# Nanobody design against PhnG

Target, bacterial PhnG (a subunit of alpha-D-ribose 1-methylphosphonate 5-triphosphate synthase): MTETAVTEASERLSVLARMAPERISEEAEILLPALGDIEVLQSRSGLVMLPMRDTVTGTDFHLGEVLVSEAHIRLPGGTEGYGMVTGHDLERAMAMAVIDGALAAGVDVERLIRVIAEEAARQAEDDRDTLRAIEATRVDMETF

Starting nanobody, numbered sequentially along its chain: EVQLVESGGGLVQAGGSLRLSCVASGIDIRRFSMAWYRQPPGNERDWVATIILKIKMYADSVKGRFTVSRDNAKNTLYLQMNSLEPEDTATYYCWDGGRDIWGQGTLVTVSS

Co-folded model of the target and the binder:
Amino acid sequence: MTETAVTEASERLSVLARMAPERISEEAEILLPALGDIEVLQSRSGLVMLPMRDTVTGTDFHLGEVLVSEAHIRLPGGTEGYGMVTGHDLERAMAMAVIDGALAAGVDVERLIRVIAEEAARQAEDDRDTLRAIEATRVDMETF
Amino acid sequence: EVQLVESGGGLVQAGGSLRLSCVASGIDIRRFSMAWYRQPPGNERDWVATIILKIKMYADSVKGRFTVSRDNAKNTLYLQMNSLEPEDTATYYCWDGGRDIWGQGTLVTVSS
Repeated sequence: MTETAVTEASERLSVLARMAPERISEEAEILLPALGDIEVLQSRSGLVMLPMRDTVTGTDFHLGEVLVSEAHIRLPGGTEGYGMVTGHDLERAMAMAVIDGALAAGVDVERLIRVIAEEAARQAEDDRDTLRAIEATRVDMETF
Repeated sequence: EVQLVESGGGLVQAGGSLRLSCVASGIDIRRFSMAWYRQPPGNERDWVATIILKIKMYADSVKGRFTVSRDNAKNTLYLQMNSLEPEDTATYYCWDGGRDIWGQGTLVTVSS
């Protein structure tokens, strides 16, 4: 239960981070009238340290600094939403926070879940197409 | 290239109103966070207001008196300033948060 809930939320964030910029902005803007007066608790970009672990050797290695953008909002009923994405993308982080808050507040949930699931399927198909192209290249090289 | 050009500054008496404009070229302002900052004489630049998507945020010192807005058809960011006080005297700058690009500023002077 706990791990599944965290994974599900993490999967939603990953999908939203890869959604077309104009599409995620439009989805967030559709929600705004229903959410009321949003209080922005945080909207910023900054460098964070990300520890890395070599999964082959199990050894921690070189830490990198990664630019992230994050947004944190509170809805009138006290429900909060949070968005975070790599890079300097304050609009996406805010759109993610709006969508997260809407889901938590029970606003437009069925439609949002369907939109996210359809996008996840699209991204998964794109990933498989990329993998097929890589494997086709590898097979050709090995045959020769 | 991206350019931001502010206008609308001037001399106004305390209690008065003024509307600043920031016309953008080479960028679609709808798709990026846009903000107003101000630099009082001899001081550091202070944040005034931000618009992201359709969400508007204000510094406590201007909340209720200033309104940020944008007109996407004209690619223009606005700052409506009401109930002006002498402490609002500053050069006001338009800022594009996506590219960290500043306008050249427009001076607002509020006399007592």

The target site comprised a helical face (Glu22 to Leu32, Leu90 to Val98), neighbouring strands (Val40, Ser43, Ser45) and a loop (His88, Asp89). All structures and binding effects were computed, not measured. Each mutant was compared with its parent, the best design so far.

## CDR1 and CDR2 on the helical face

R31H/F32H/K54Y was predicted to make binding much weaker. In the parent, Arg31 formed a salt bridge with target Glu22, Phe32 grazed target Glu91 and Lys54 lay against target Glu29. The mutant could not be placed reliably, but removing positive charges from this acidic surface may have hurt.

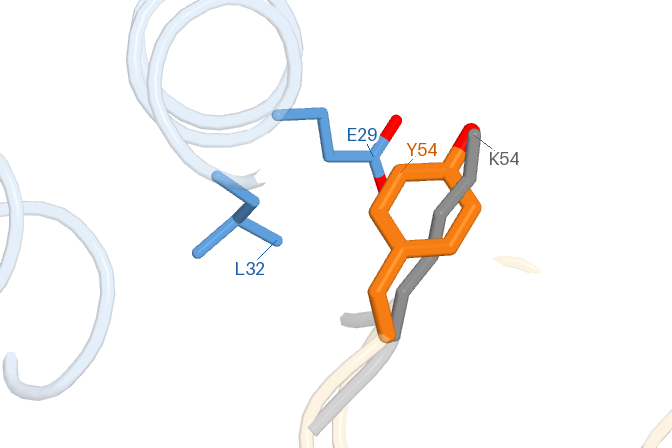
K54Y overlaid on the parent's pose near target Glu29 and Leu32, with the old side chain gray, the new orange and the target blue. Only one of the repeated predictions is pictured each time, with dashes for its possible hydrogen bonds; the text goes by what most predictions agree on, which may be fewer bonds.

The computed affinity of F32W/I55Y came out far behind the parent's. Binder Ile55 had nestled against target Leu32 and Met94, where tyrosine may be too bulky, though no dependable pose showed this.

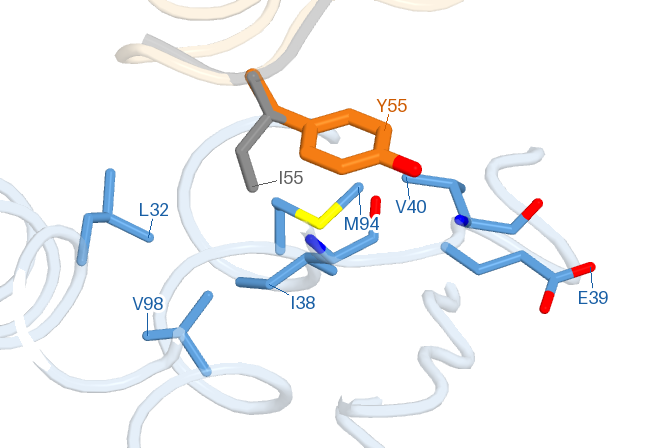
I55Y overlaid on the parent's pose near target Leu32, Val40 and Met94.

F32W/L53E was expected to leave the binder far less able to bind. Binder Leu53 had sat among target Ser25, Glu29, Met94 and Ala95. The mutant's placement was uncertain, but glutamate would bring negative charge to a partly nonpolar spot beside an acid.

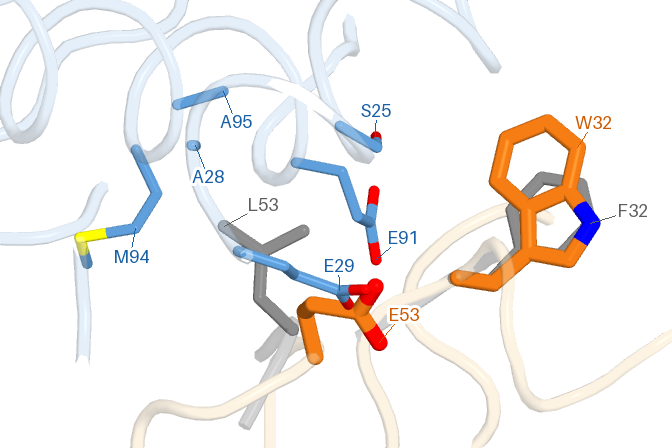
F32W/L53E overlaid on the parent's pose near target Glu29, Glu91 and Met94.

With R31I/L53Y, the modelled binder appeared to bind much less tightly. No trustworthy pose emerged. Isoleucine could not keep Arg31's salt bridge, and tyrosine may have overfilled the leucine's space.

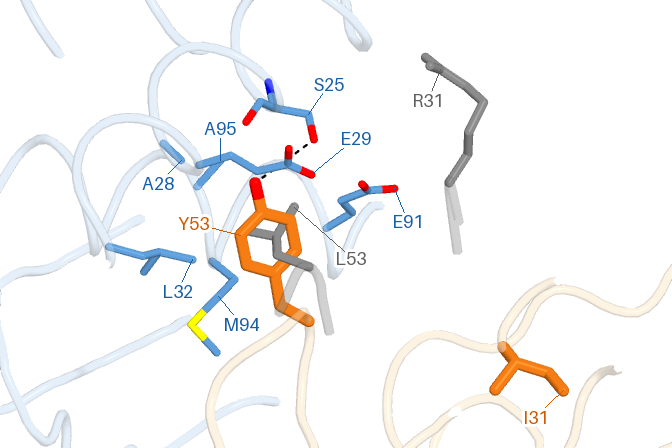
R31I/L53Y near target Ser25, Glu29 and Met94.

S33T/L53Q/G97F rendered the binder far less potent at binding in the prediction. Binder Ser33 and Gly97 had made backbone hydrogen bonds to target Glu91 and His88, respectively. Larger side chains there or a polar one at 53 could have interfered, but the pose was unresolved.

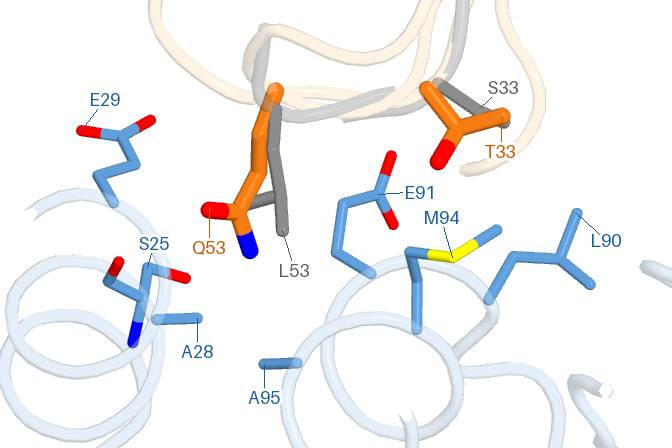
S33T/L53Q overlaid on the parent's pose near target Leu90, Glu91 and Met94.

F32K/L53V was predicted to weaken binding sharply, without a credible pose. Valine kept position 53 nonpolar but may have been too short to reach both target helices; the lysine's share was unknown.

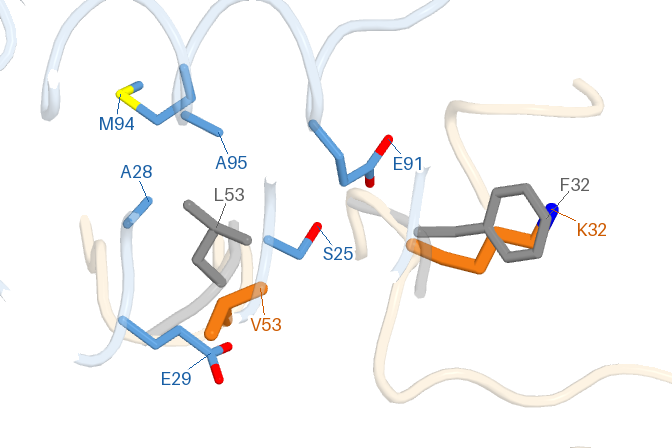
F32K/L53V overlaid on the parent's pose near target Ser25, Glu91 and Met94.

The modelled affinity of R31K/L53R fell far below the parent's. Its placement was unreliable, but since lysine preserved the charge at 31, the loss of nonpolar Leu53 seemed the likelier cause.

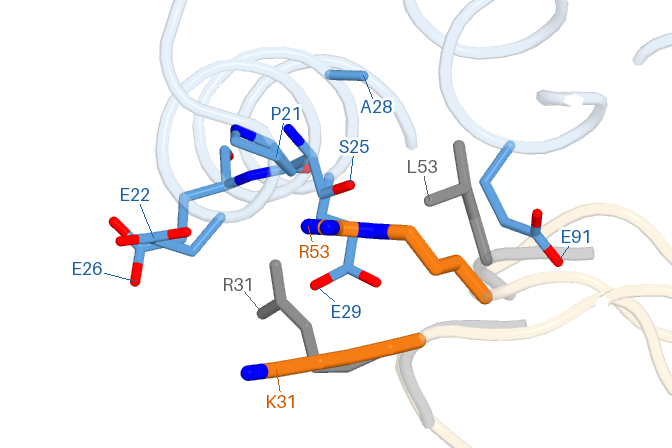
R31K/L53R overlaid on the parent's pose near target Glu22, Ser25 and Glu29.

I52Q/L53R was expected to leave the binder much less able to bind. Binder Ile52 had rested against target Glu91 and Met94, so both changes probably stripped nonpolar cover from that methionine. No convincing pose was found.

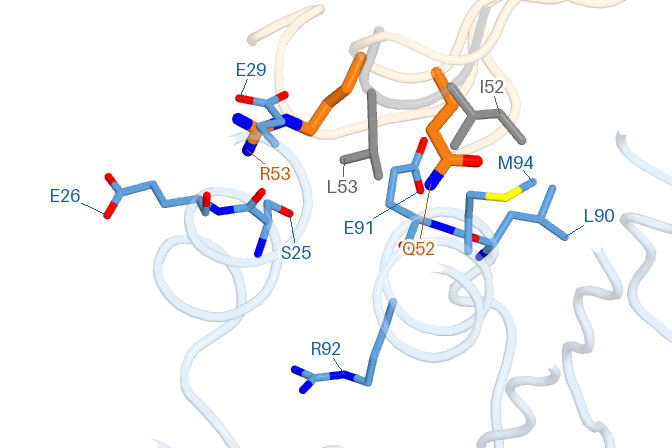
I52Q/L53R overlaid on the parent's pose near target Glu29, Glu91 and Met94.

## CDR3 and the His88 loop

With S33A/G97D/R99N, the binder appeared to bind more tightly in the model, and this mutant became the parent. Where Gly97 had offered only backbone, Asp97 hydrogen-bonded to target His88 and the backbone of target Leu90. Binder Ala33 traded the bond to target Glu91 for contact with Leu90, which binder Ile52 and Asp97 also touched. Position 99 made no lasting contact before or after. A carboxylate suits a loop offering hydrogen-bond donors, but no change was tested alone.

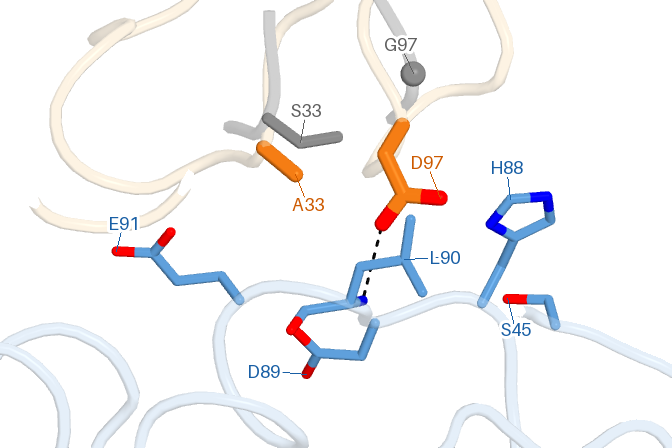
S33A/G97D near target His88, Asp89, Leu90 and Glu91.

## The surface around Met94

I52Y/I55N rendered predicted binding far less potent. The pose shifted: binder Tyr52 left target Leu90 and Glu91 for Leu32, keeping Met94, while binder Asn55 kept target Leu32 but lost Met94. Binder Ala33 also lost target Leu90. The ring may have displaced CDR2, and a new salt bridge from binder Arg31 to target Glu91 did not compensate.

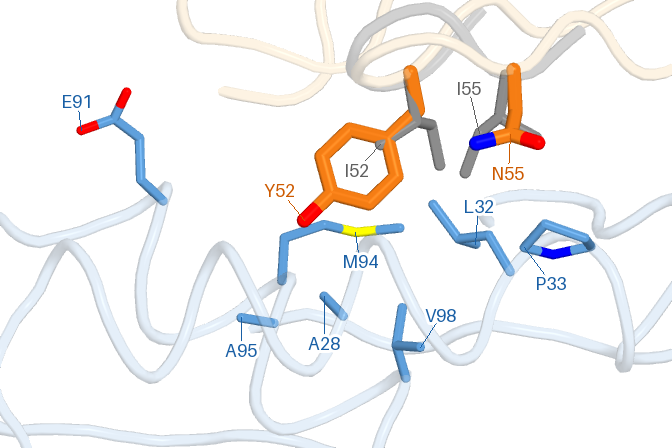
I52Y/I55N near target Leu32, Glu91 and Met94, with the parent overlaid on the new pose.

F32R/I52V was predicted to strengthen binding and was carried forward. Binder Val52 kept target Glu91 and Met94 but released Leu90, and Arg32, like the phenylalanine, only brushed Glu91. Binder Met57 gained target Ser43 and Asp97 settled against target His88, while Leu53 lost target Glu29. The smaller valine may have eased the fit, though the contacts gave no clear explanation.

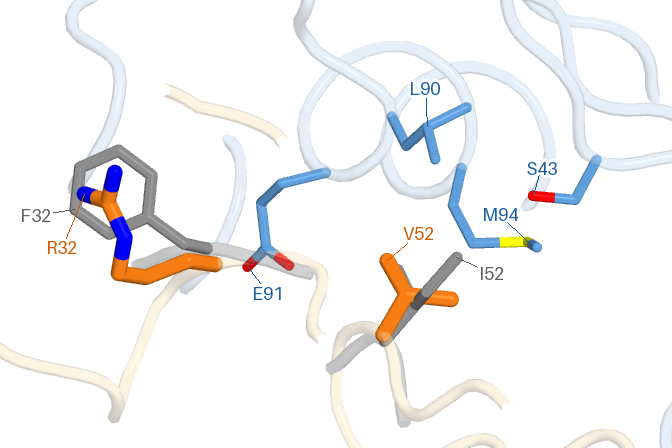
F32R/I52V near target Ser43, Leu90, Glu91 and Met94.

The computed affinity of V52E/W95R came out far behind. Binder Glu52 hydrogen-bonded to target Ser43 and still touched Met94, but lost Glu91. Binder Arg95 gave up the tryptophan's contact with target Leu90. Charged side chains probably suited this nonpolar patch poorly.

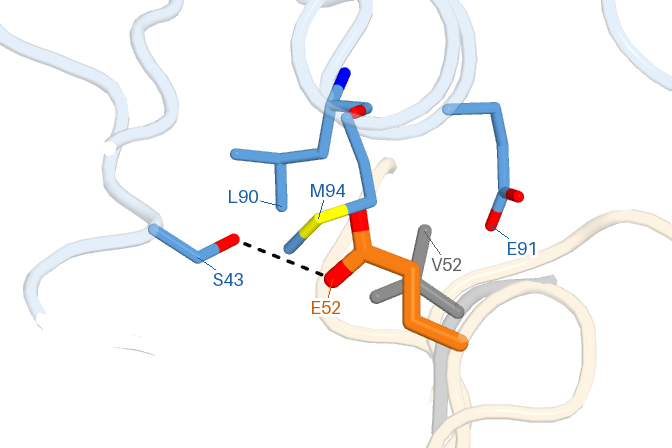
V52E near target Ser43, Glu91 and Met94.

L53A/W95R was expected to leave the binder far less able to bind, and gave no reliable pose. Alanine would cover little of target Ser25, Met94 and Ala95, although W95R, shared with the previous mutant, could also have been responsible.

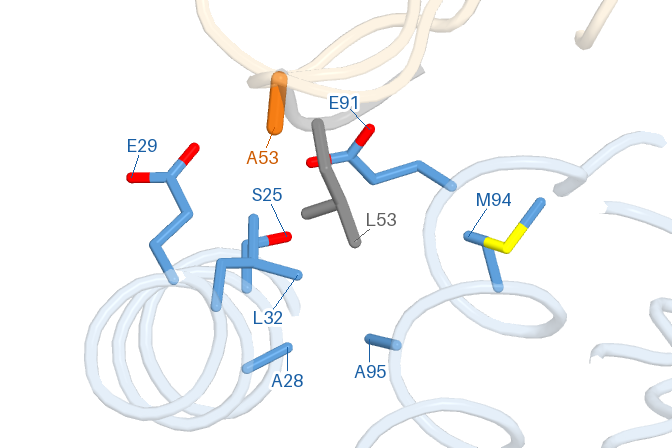
L53A overlaid on the parent's pose near target Ser25, Met94 and Ala95.

## The polar edges of the site

With D28T/G98K, the modelled binder appeared to bind more tightly, making this the new parent. Gly98 had only skimmed target His88, whereas Lys98 formed a salt bridge with target Asp89. Position 28 stayed clear of the target, though losing its negative charge may have helped near an acidic surface. Binder Asp97 added a hydrogen bond to target Ser45 and Arg31 gained target Ser25 and Glu29, while Leu53 lost target Glu91 and Trp95 lost target Leu90.

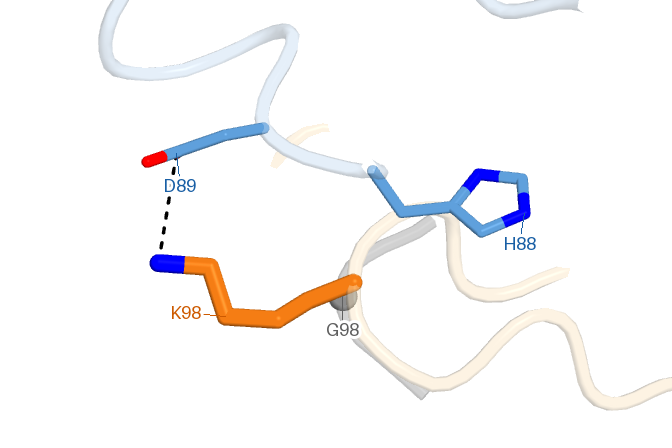
G98K near target His88 and Asp89.

R32K/L53R rendered the binder much less potent at binding in the prediction, with its placement uncertain. The change at 32 kept the charge at a marginal contact, so replacing Leu53 against target Met94 and Ala95 was the likelier problem.

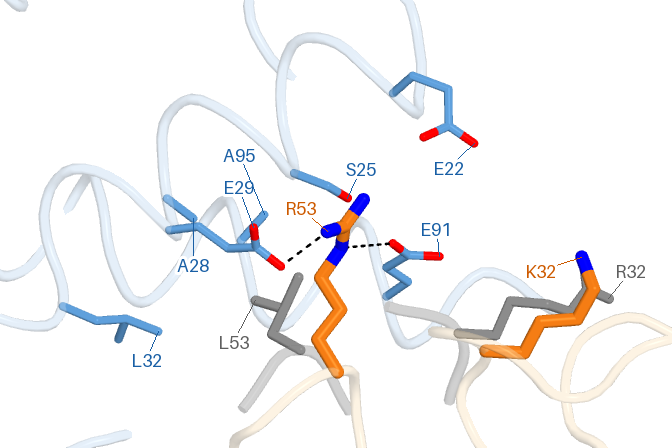
R32K/L53R near target Ser25, Glu29, Glu91 and Ala95.

R30M/D97T was predicted to make binding about the same, and the parent stayed. Binder Met30 lost the arginine's faint contact with target Glu29. Thr97 kept its backbone bond to target His88 and contact with Leu90, but lost the aspartate's other hydrogen bonds. Binder Lys98 switched its salt bridge from target Asp89 to Glu91, and Ala33 regained a backbone bond to Glu91, perhaps offsetting the losses.

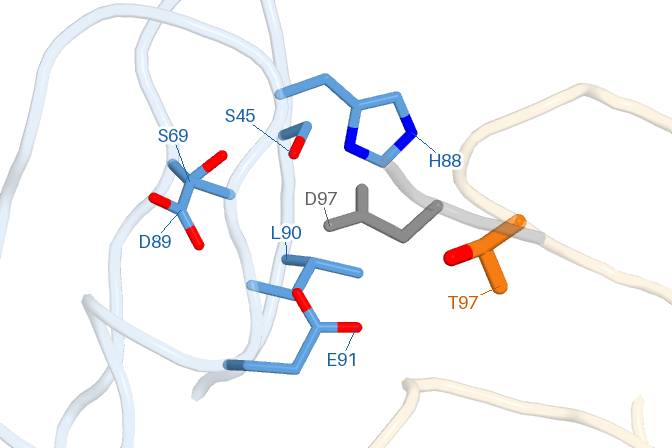
D97T near target Ser45, His88, Asp89 and Leu90.

## What the target favors

The best design carried D28T/F32R/S33A/I52V/G97D/G98K/R99N and was predicted to bind far better than the start.

Final sequence: EVQLVESGGGLVQAGGSLRLSCVASGITIRRRAMAWYRQPPGNERDWVATIVLKIKMYADSVKGRFTVSRDNAKNTLYLQMNSLEPEDTATYYCWDDKNDIWGQGTLVTVSS

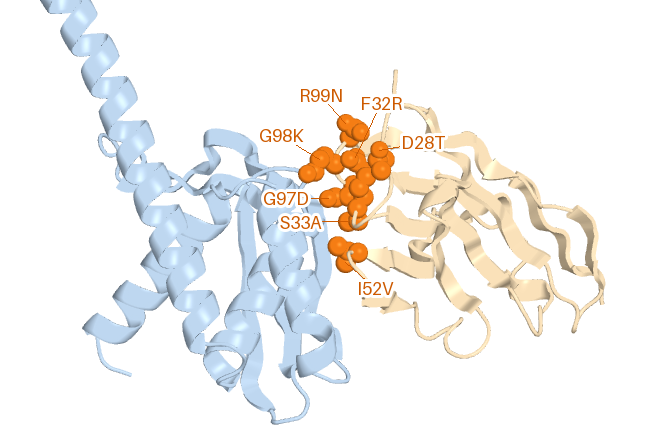
The final complex, with the target pale blue, the binder pale orange and changed side chains as orange spheres.

The predictions favored a nonpolar CDR2, with Val52, Leu53, Ile55 and Met57 gathered around target Met94, and a small Ala33 against target Leu90. Positive charge suited the edges, with binder Arg31 pairing with target Glu29 and binder Lys98 with target Asp89. Binder Asp97 hydrogen-bonded to target Ser45 and the His88 loop, though a mutant with threonine there fared similarly.

The predictions argued against bulky or polar residues at binder positions 52 and 55, arginine at 95 and, most consistently, replacing Leu53. Each of those changes came with others, so their individual costs remained inferences.